Q: A lysine stands on a helix of the target, with a glutamate one turn before it and an arginine one turn after. The target is a Streptomyces response regulator, and the binder is an antibody Fv.

Target sequence: MNTSPADSCSILIVDDMEENLIAFEAVLGPLHQHLVHARSGEQALKAMLRQEFAVVLLDVRMPGMDGFETAANIKRLDQTKDVPVILVTGTEPGADYTYRGYAIGAADFITKPIDPWVLRTKVNVFLDLYRKNRQLATRGQPSDADRLAEITEQLAQIELLLRNKPEAETAHLADRIAEVERAVGTLLPGRTGHYSA

Starting heavy and light chains: VH: EVQLVESGGGLVKPGGSLKLSCAASGFTFSEYWMSWVRQTPEKRLEWVAMINEDGSQKYYPDSVKGRFTISRDNAKNTLYLQMSSLRSEDTAMYYCARVFVLKSFDYWGQGTLVTVSA VL: DIQMTQSPASQSASLGESVTITCLASQTIDEDLAWYQQKPGKSPQLLIYAADILLDGVPSRFSGSGSGTKFSFKISSLQAEDFVSYYCQQHEDYPLTFGGGTKLEIK

In silico complex, binder last:
């Protein structure tokens, strides 16, 4: 009997301060996912070697191995490199932090103090992606057209969420998502009005 | 291919000083923590020093703390170990090692021998 | 300081047999243990980290297990090249410490 609590995913929250971990737990609790805490980059890597996570929330400022070093190490290991990382930053650093985070391979950023709606929205995107990847692995492979259609639908949902709460940074990201949507759409069979991919 | 090549070992009298070098190639040196590990004549392995990517954090066991200094020059892809106040128990093969993850060491050089003898 | 007690110090075995080497930590190190192989005249080579994770390219006849204070390293179906020395290393806390080593000799 396959009763699934099943779409429950694990989320790793990495912050050296217990107060911040408690705050994340309060914000993410309504998602009813399994929340795992780590108080250091080393603890985070150990946890990721032992179980799968749908997403990692990773504080940048930590003593010893900071969030950038931790993210770099995650991306070096075959077992963990594909897990999306959201970097959590304090006060607004300059553009250098944003560039550095994306160069290391972070999937996204969020700034303290945490807006609960923004955090849940970002996390839900990665939970949905994780679940769909698991469904694809367990049901065999859908056609390439089916995969592209699913990706296009998720990109459209992300774009809509970003435009509903526009800031200068999120509007730029929504534009980038729309560009990816158009590129992916040109790969679907039977499409007219072609654009180069 | 990752390569680590140590140099600077030799014979030195107790109380003397010696500086070891390790030339790194085949990887982006500035992205990795680096370490020195020594092997005594009795074949025991002893961790000696560790340094993070930019050299802002350095770690030592009590047996060498205050006598040994690890450093790096990322422009030259070179790791260093400055040893002073050497003792006979510092006699060992000194290996340069790359820190992989979780303070394990995935690549080691072939070592340079330090002999401390009257 | 975390002391690692590795046993046995030496062991004889025949080709095709299995052997187990043990490391005991003086306090819990969770799963933070690495295993190294050292051939004569060469530097150590990392085989296993985090107690049971094999480095890429390491043959599956090598395995590790354990948590807390007791750890085991097993070689199944011994090959001629496996008769060398092995070391454990805890990577939980500074100072990083190694076991005393095990020399494996062919009967």
């Amino acid at each position: 009997m396959n009763t699934s609590p099943a779409d429950s995913c694990s989320i790793l929250i990495v912050d050296d301060m217990e107060e911040n971990l408690i705050a994340f737990e309060a914000v993410l609790g309504p998602l009813h996912q399994h929340l795992v805490h780590a108080r250091s980059g080393e603890q985070a890597l150990k946890a990721m070697l032992r179980q799968e996570f749908a997403v990692v929330l990773l504080d940048v400022r930590m003593p010893g191995m900071d969030g950038f070093e931790t993210a770099a190490n995650i991306k070096r290991l075959d077992q963990t490199k594909d897990v999306p990382v959201i970097l959590v930053t304090g006060t607004e650093p300059g553009a250098d932090y944003t560039y550095r985070g994306y160069a290391i391979g972070a999937a996204d950023f969020i700034t303290k103090p945490i807006d609960p709606w923004v955090l849940r929205t970002k996390v839900n995107v990665f939970l949905d992606l994780y679940r769909k990847n698991r469904q694809l692995a367990t049901r065999g492979q859908p056609s390439d057209a089916d995969r592209l259609a699913e990706i296009t639908e998720q990109l459209a949902q992300i774009e809509l969420l970003l435009r509903n709460k526009p800031e200068a940074e999120t509007a730029h990201l929504a534009d980038r998502i729309a560009e990816v949507e158009r590129a992916v759409g040109t790969l679907l069979p039977g499409r007219t009005g072609h654009y180069s991919a | 291919e990752v390569q680590l090549v140590e140099s600077g070992g030799g014979l030195v009298k107790p109380g003397g000083s010696l500086k070891l070098s390790c030339a790194a190639s085949g990887f982006t040196f500035s992205e990795y923590w680096m370490s020195w590990v020594r092997q005594t004549p009795e074949k025991r392995l002893e961790w000696v020093a560790m340094i993070n990517e930019d050299g802002s954090q350095k770690y030592y066991p009590d047996s060498v703390k205050g006598r040994f200094t690890i450093s790096r020059d990322n422009a030259k892809n070179t790791l260093y170990l400055q040893m002073s106040s050497l003792r006979s128990e510092d006699t060992a093969m000194y290996y340069c090692a790359r820190v992989f993850v979780l303070k394990s060491f995935d690549y080691w050089g072939q070592g340079t021998l330090v002999t401390v003898s009257a | 300081d975390i002391q690692m007690t590795q046993s046995p110090a030496s062991q004889s075995a025949s080709l095709g047999e299995s052997v187990t080497i043990t490391c005991l930590a003086s306090q819990t190190i969770d799963e933070d243990l690495a295993w190294y192989q050292q051939k004569p005249g060469k530097s150590p080579q990392l085989l296993i980290y985090a107690a049971d994770i094999l480095l890429d390219g390491v043959p599956s006849r090598f395995s590790g297990s354990g948590s807390g204070t007791k750890f085991s390293f097993k070689i199944s179906s011994l090959q001629a090249e496996d008769f060398v020395s092995y070391y454990c290393q805890q990577h939980e806390d500074y100072p990083l410490t190694f076991g005393g080593g095990t020399k494996l000799e062919i009967k």

How do the two meet?

A: All structures and binding effects here are computed, and none is measured. Numbering runs sequentially along each chain. That lysine is target Lys46, flanked by Glu42 and Arg50. The light chain's acidic residues face Lys46 and Arg50, while heavy CDR-H3 reaches Glu42, Lys46, Asn73 and Leu77. The other heavy loops meet target Gly64, Glu69 and Arg76.

Q: Light D30L: good idea or bad idea for binding?

A: Bad idea, with a large predicted drop. Light Asp30, in CDR-L1, only grazes target Lys46, and with leucine the antibody finds no reliable placement. So faint a contact hardly explains the loss, though negative charge near the lysine may help at a distance.

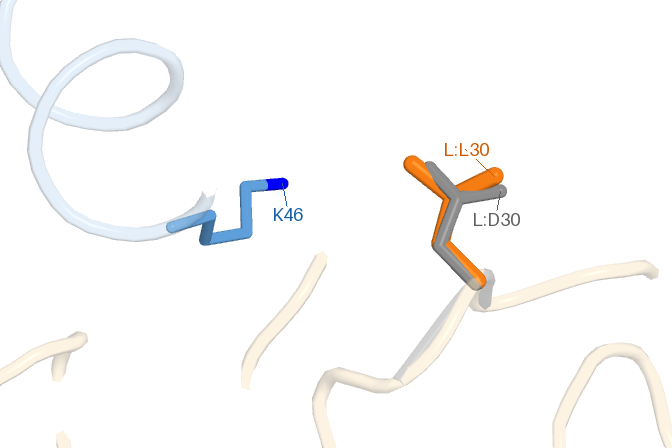
Light D30L beside target Lys46, with the old side chain gray, the new one orange and target residues blue. Only one of the repeated predictions is pictured each time, with dashes for its possible hydrogen bonds; the text follows the consensus of the predictions, so the two can differ.

Q: Would one expect light D32Y/D52Q to bind less well than the current lead, the starting design?

A: Yes, much weaker binding is expected. Light Asp32 in CDR-L1 forms a salt bridge with target Lys46, and light Asp52 in CDR-L2 forms one with target Arg50. Both replacements are neutral, and no dependable complex emerges. The lost charge pairs are the likely cause, but their shares cannot be separated here.

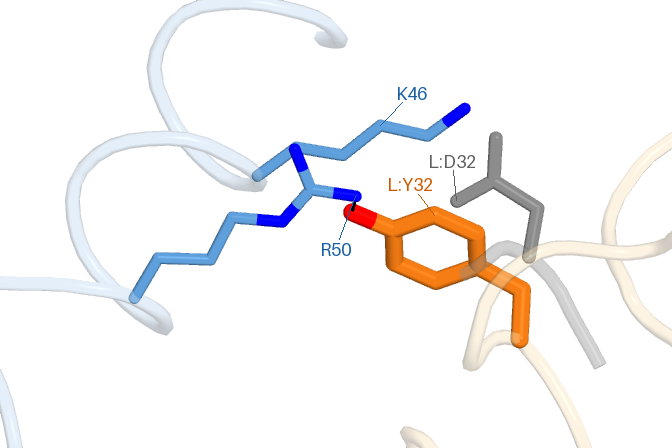
Light D32Y with target Lys46 and Arg50.

Q: Is light E31Y/E92K an improvement?

A: Yes, a predicted improvement, and it becomes the current lead. In CDR-L1, light Tyr31 rests against target Arg50 as the glutamate does, and an aromatic ring can suit arginine's flat charged group. In CDR-L3, light Glu92 gives up a salt bridge to target Lys46, and the new lysine makes no lasting contact. Heavy Gln57 also loses its hold on target Gly64, and heavy Val101 eases off Asn73. These contacts do not account for the gain, and neither swap can take sole credit.

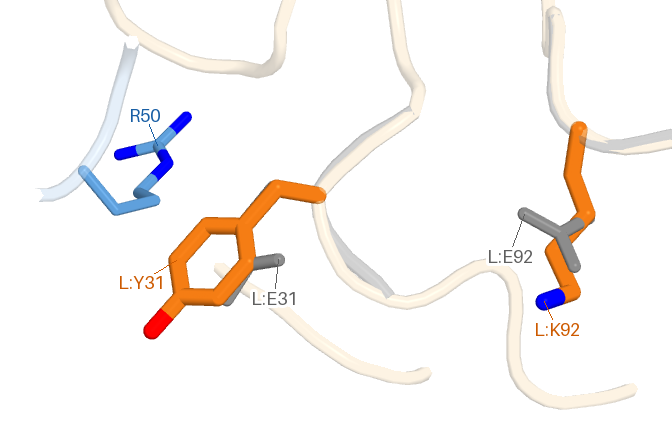
Light E31Y/E92K with target Arg50.

Q: What is the expected outcome of heavy Y32F/light D32P?

A: Binding is likely to be badly impaired. Heavy Tyr32, in CDR-H1, lies against target Arg76 and hydrogen-bonds to it, and phenylalanine lacks the hydroxyl. Proline at light 32 removes the charge that pairs with target Lys46 and constrains the loop's backbone. The variant has no convincing bound arrangement.

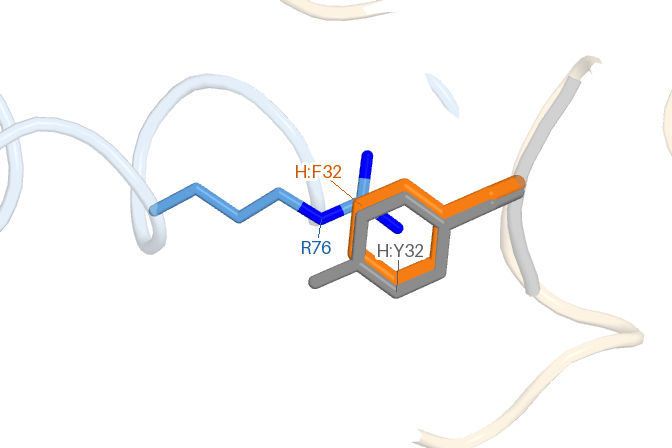
Heavy Y32F with target Arg76.

Q: Is heavy Y32F/Q57N a stronger binder?

A: No, it is predicted to bind about as well, and the lead is unchanged. Heavy Phe32 still lies against target Arg76, without the hydrogen bond. Heavy Gln57, in CDR-H2, by now only brushes target Gly64, and the shorter asparagine makes no regular contact. The ring seems sufficient at heavy 32, which points to the light-chain proline as the trouble in the previous variant.

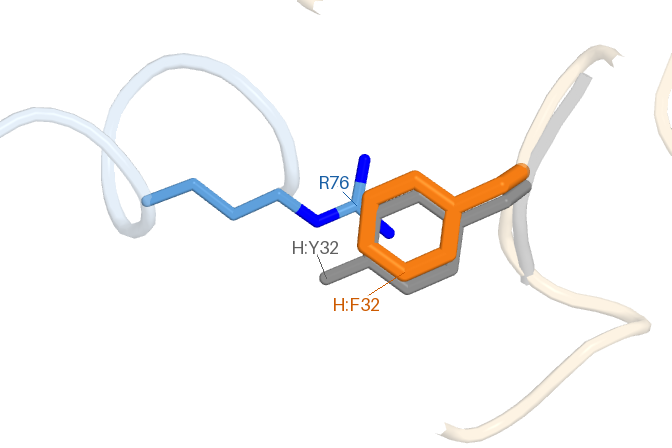
Heavy Y32F and neighboring target Arg76.

Q: Is heavy L102E a good or bad idea?

A: A bad one, as predicted binding falls sharply. Heavy Leu102, in CDR-H3, nestles against target Glu42 and Lys46. Although their tips are charged, both have hydrocarbon stems that a leucine can cover. Glutamate probably brings a charge into a greasy spot, close to the like charge of Glu42, and the model no longer settles on a complex.

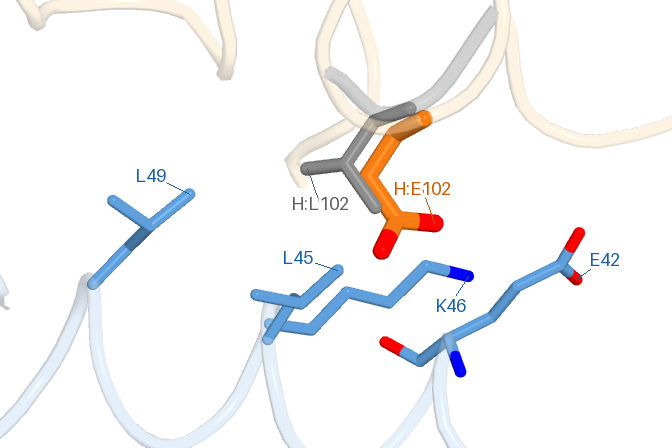
Heavy L102E among target Glu42, Leu45, Lys46 and Leu49.

Q: Should one anticipate weaker binding from heavy L102K/light A51T?

A: Yes, far weaker binding is anticipated. Heavy Leu102 now gives way to a positive charge beside target Glu42 and Lys46, and again no trustworthy placement results. Light Ala51, in CDR-L2, has only a glancing contact with target Arg50, but the larger threonine could share the blame. Taken with the glutamate result, this suggests that heavy 102 prefers a nonpolar side chain to either charge.

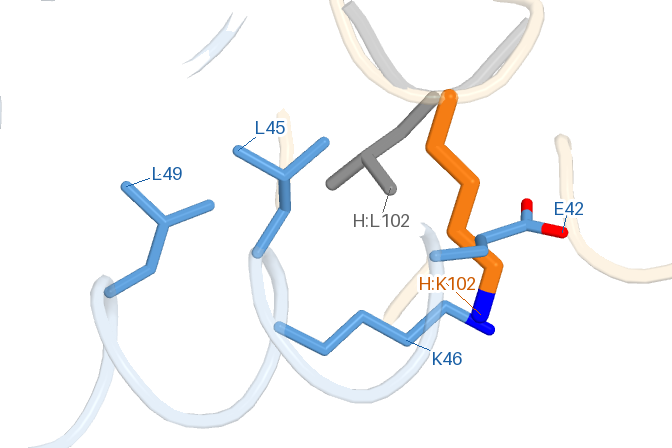
Heavy L102K among target Glu42, Leu45, Lys46 and Leu49.

Q: Does heavy S104T improve on the current lead?

A: Yes, it is predicted to, and it is carried forward. Neither serine nor threonine at this CDR-H3 position keeps contact with the target. Elsewhere, however, heavy Leu102 gains packing against target Leu45, and light Ile53 against target Leu49. The branched threonine may steady the loop so that these hydrophobic surfaces meet more closely.

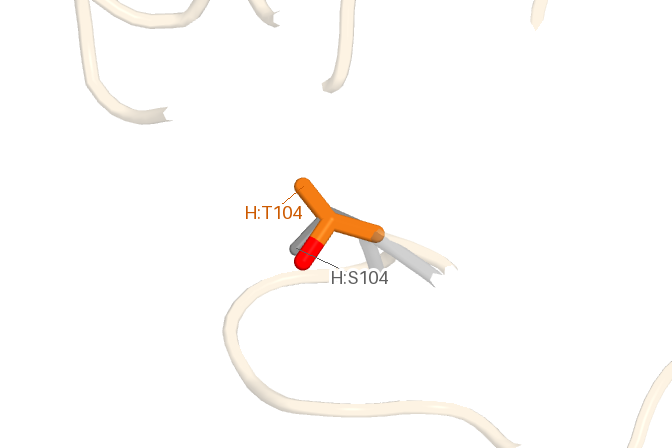
Heavy S104T, with no target residue near enough to draw.

Q: How is heavy K103L expected to compare with the current lead?

A: It is likely to bind less well. Heavy Lys103, in CDR-H3, forms a salt bridge with target Glu42 while sitting near the like charge of target Lys46. Leucine removes both interactions and makes no stable contact of its own. The attraction apparently outweighs the repulsion.

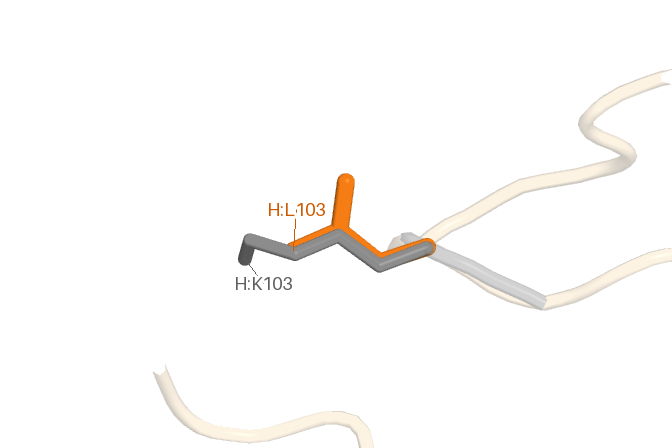
Heavy K103L, with no target residue within drawing range.

Q: Does light D52Y bind more strongly?

A: No, it is predicted to be a much weaker binder. The salt bridge from light Asp52 to target Arg50 is gone, and the antibody cannot be placed with confidence. A tyrosine is accommodated beside this arginine at light 31, but position 52 seems to need the small, negatively charged side chain.

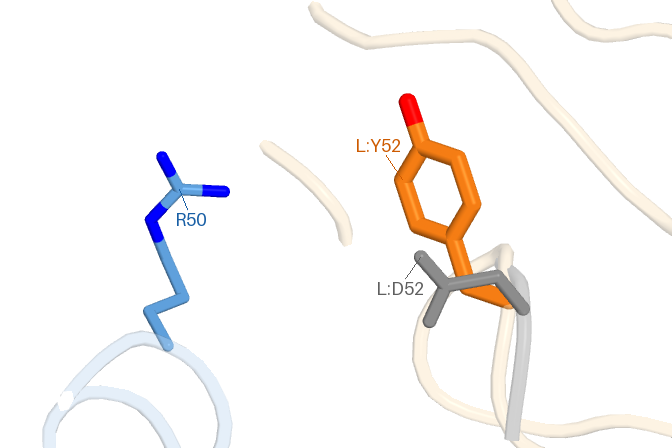
Light D52Y with target Arg50.

Q: Light D32N: good or bad for binding?

A: Bad, with a steep computed decline. Light Asp32 both presses against target Lys46 and pairs with its charge. Asparagine has nearly the same shape but is neutral, and it yields no reliable complex. This is the clearest sign that the charge itself matters, and it fits the earlier variants with tyrosine and proline here.

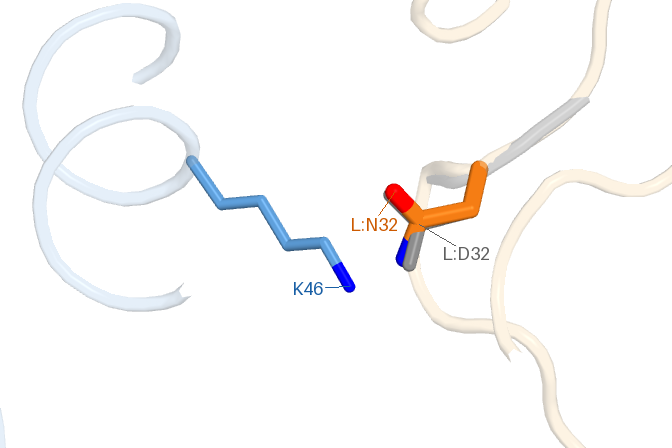
Light D32N with target Lys46.

Q: Would one expect heavy E53R to bind less well than the current lead?

A: No, better binding is expected, and this variant takes the lead. Heavy Glu53, in CDR-H2, lies against target Glu69, putting two negative charges together. Arginine keeps the packing and replaces that repulsion with a salt bridge, which probably explains the gain.

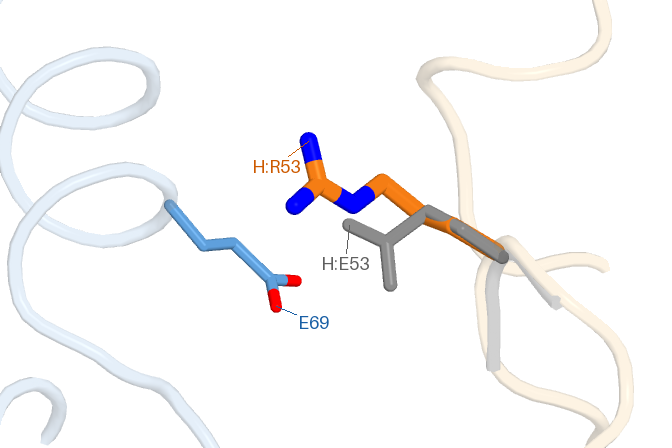
Heavy E53R with target Glu69.

Q: Is heavy V101I a step forward?

A: No, it is on par in the predictions, so valine stays. Heavy Val101, in CDR-H3, sits against target Asn73 and Leu77. The slightly larger isoleucine keeps both contacts and reaches target Leu45, while light Ile53 loses its contact with target Gln79. Either branched hydrophobic residue appears to fit.

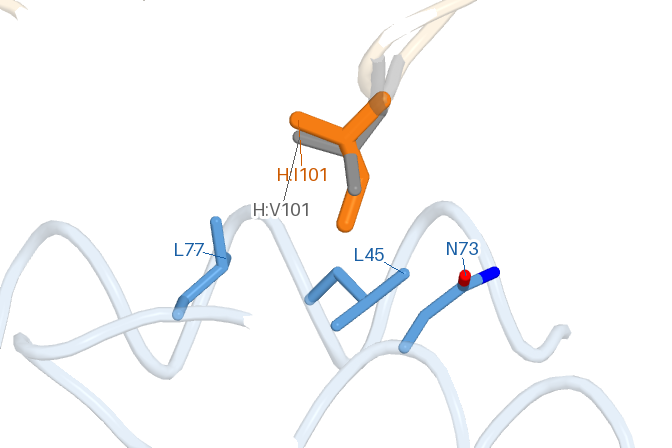
Heavy V101I with target Leu45, Asn73 and Leu77.

Q: What is the forecast for heavy L102P/light Y31S?

A: Binding is likely to be severely impaired. Heavy Leu102 covers target Glu42, Leu45 and Lys46, whereas proline reaches only Glu42. Light Ser31 scarcely meets target Arg50, where tyrosine packs against it. Heavy Lys103 also ends up near the like charge of target Lys46. Both swaps shrink the contact surface, and either or both could drive the loss.

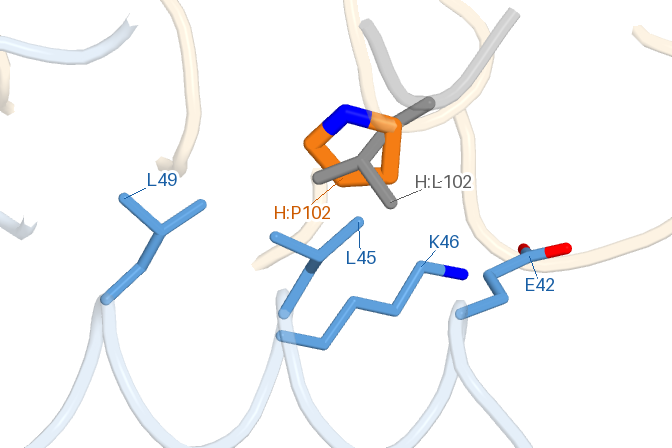
Heavy L102P among target Glu42, Leu45, Lys46 and Leu49.

Q: Is light Y49W/D52T a stronger binder?

A: No, it is modelled as weaker. Light Tyr49, a framework residue, hydrogen-bonds to target Gln79, and tryptophan trades that bond for packing against target Leu49 and Leu77. Light Thr52 only skims target Arg50, with no salt bridge. Losing the aspartate is a plausible cause, given the other variants at light 52, but tryptophan's own effect remains unknown.

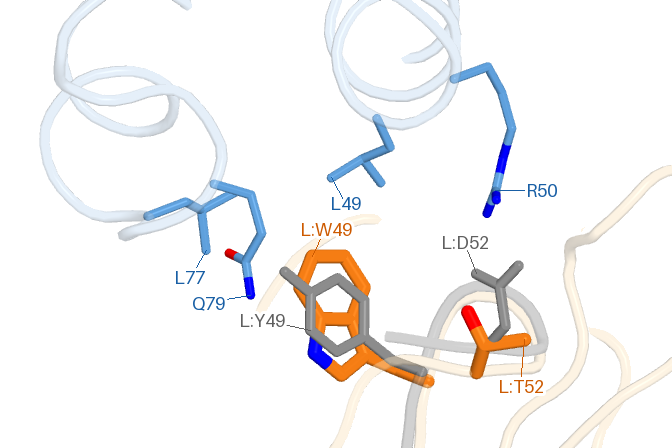
Light Y49W/D52T with target Leu49, Arg50, Leu77 and Gln79.

Q: Is heavy R53D a good idea or a bad one?

A: A bad one, since predicted binding drops. Aspartate gives up heavy Arg53's packing and salt bridge with target Glu69 and puts like charges together again. Heavy Trp33 gains packing on Glu69, while light Ile53 loses it on target Gln79. Both acidic residues trail arginine at heavy 53, which supports charge pairing as the reason.

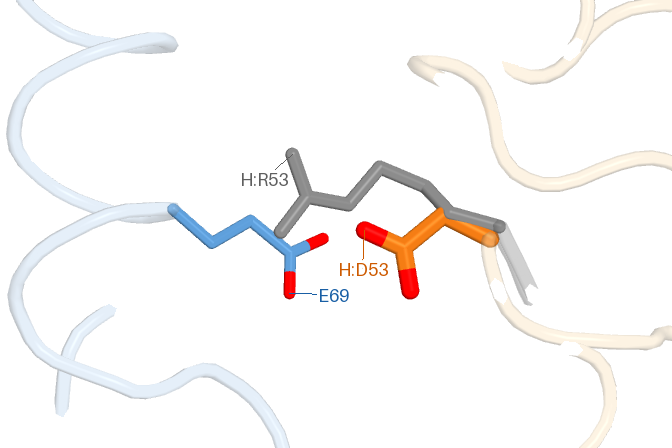
Heavy R53D with target Glu69.

Q: Which design is best overall?

A: The one carrying light E31Y/E92K and heavy E53R/S104T. It is predicted to bind far better than the start, with moderate confidence in the modelled interface.

Final heavy and light chains: VH: EVQLVESGGGLVKPGGSLKLSCAASGFTFSEYWMSWVRQTPEKRLEWVAMINRDGSQKYYPDSVKGRFTISRDNAKNTLYLQMSSLRSEDTAMYYCARVFVLKTFDYWGQGTLVTVSA VL: DIQMTQSPASQSASLGESVTITCLASQTIDYDLAWYQQKPGKSPQLLIYAADILLDGVPSRFSGSGSGTKFSFKISSLQAEDFVSYYCQQHKDYPLTFGGGTKLEIK

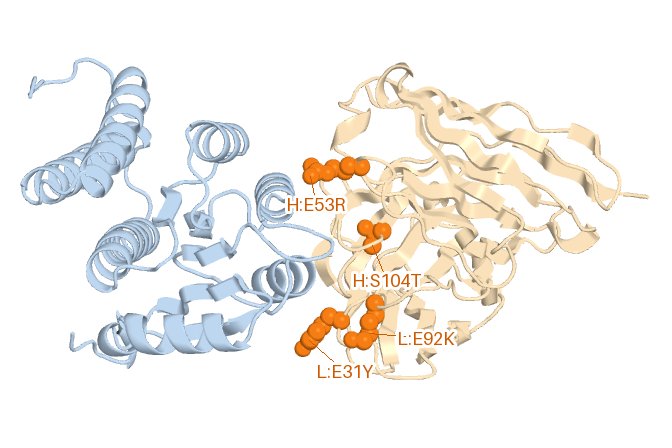
The whole final complex, with the target pale blue, the binder pale orange and side chains that differ from the start as orange spheres.

Q: What does this target want from a binder?

A: The predictions favor matched charges around a hydrophobic center. Aspartates at light 32 and 52 pair with target Lys46 and Arg50, while heavy Arg53 and Lys103 pair with target Glu69 and Glu42. Light Asp30 is also worth keeping, despite its faint contact.

In the center, they favor leucine at heavy 102 against target Glu42, Leu45 and Lys46, and valine or isoleucine at heavy 101 against target Asn73 and Leu77. Threonine at heavy 104 seems to help indirectly. Either tyrosine or phenylalanine at heavy 32 can cover target Arg76, and light Tyr31 against target Arg50 is favored as a pair with light Lys92.

They argue against neutralizing light 30, 32 or 52, putting a charge or proline at heavy 102, dropping the positive charge at heavy 103, or facing target Glu69 with an acid at heavy 53.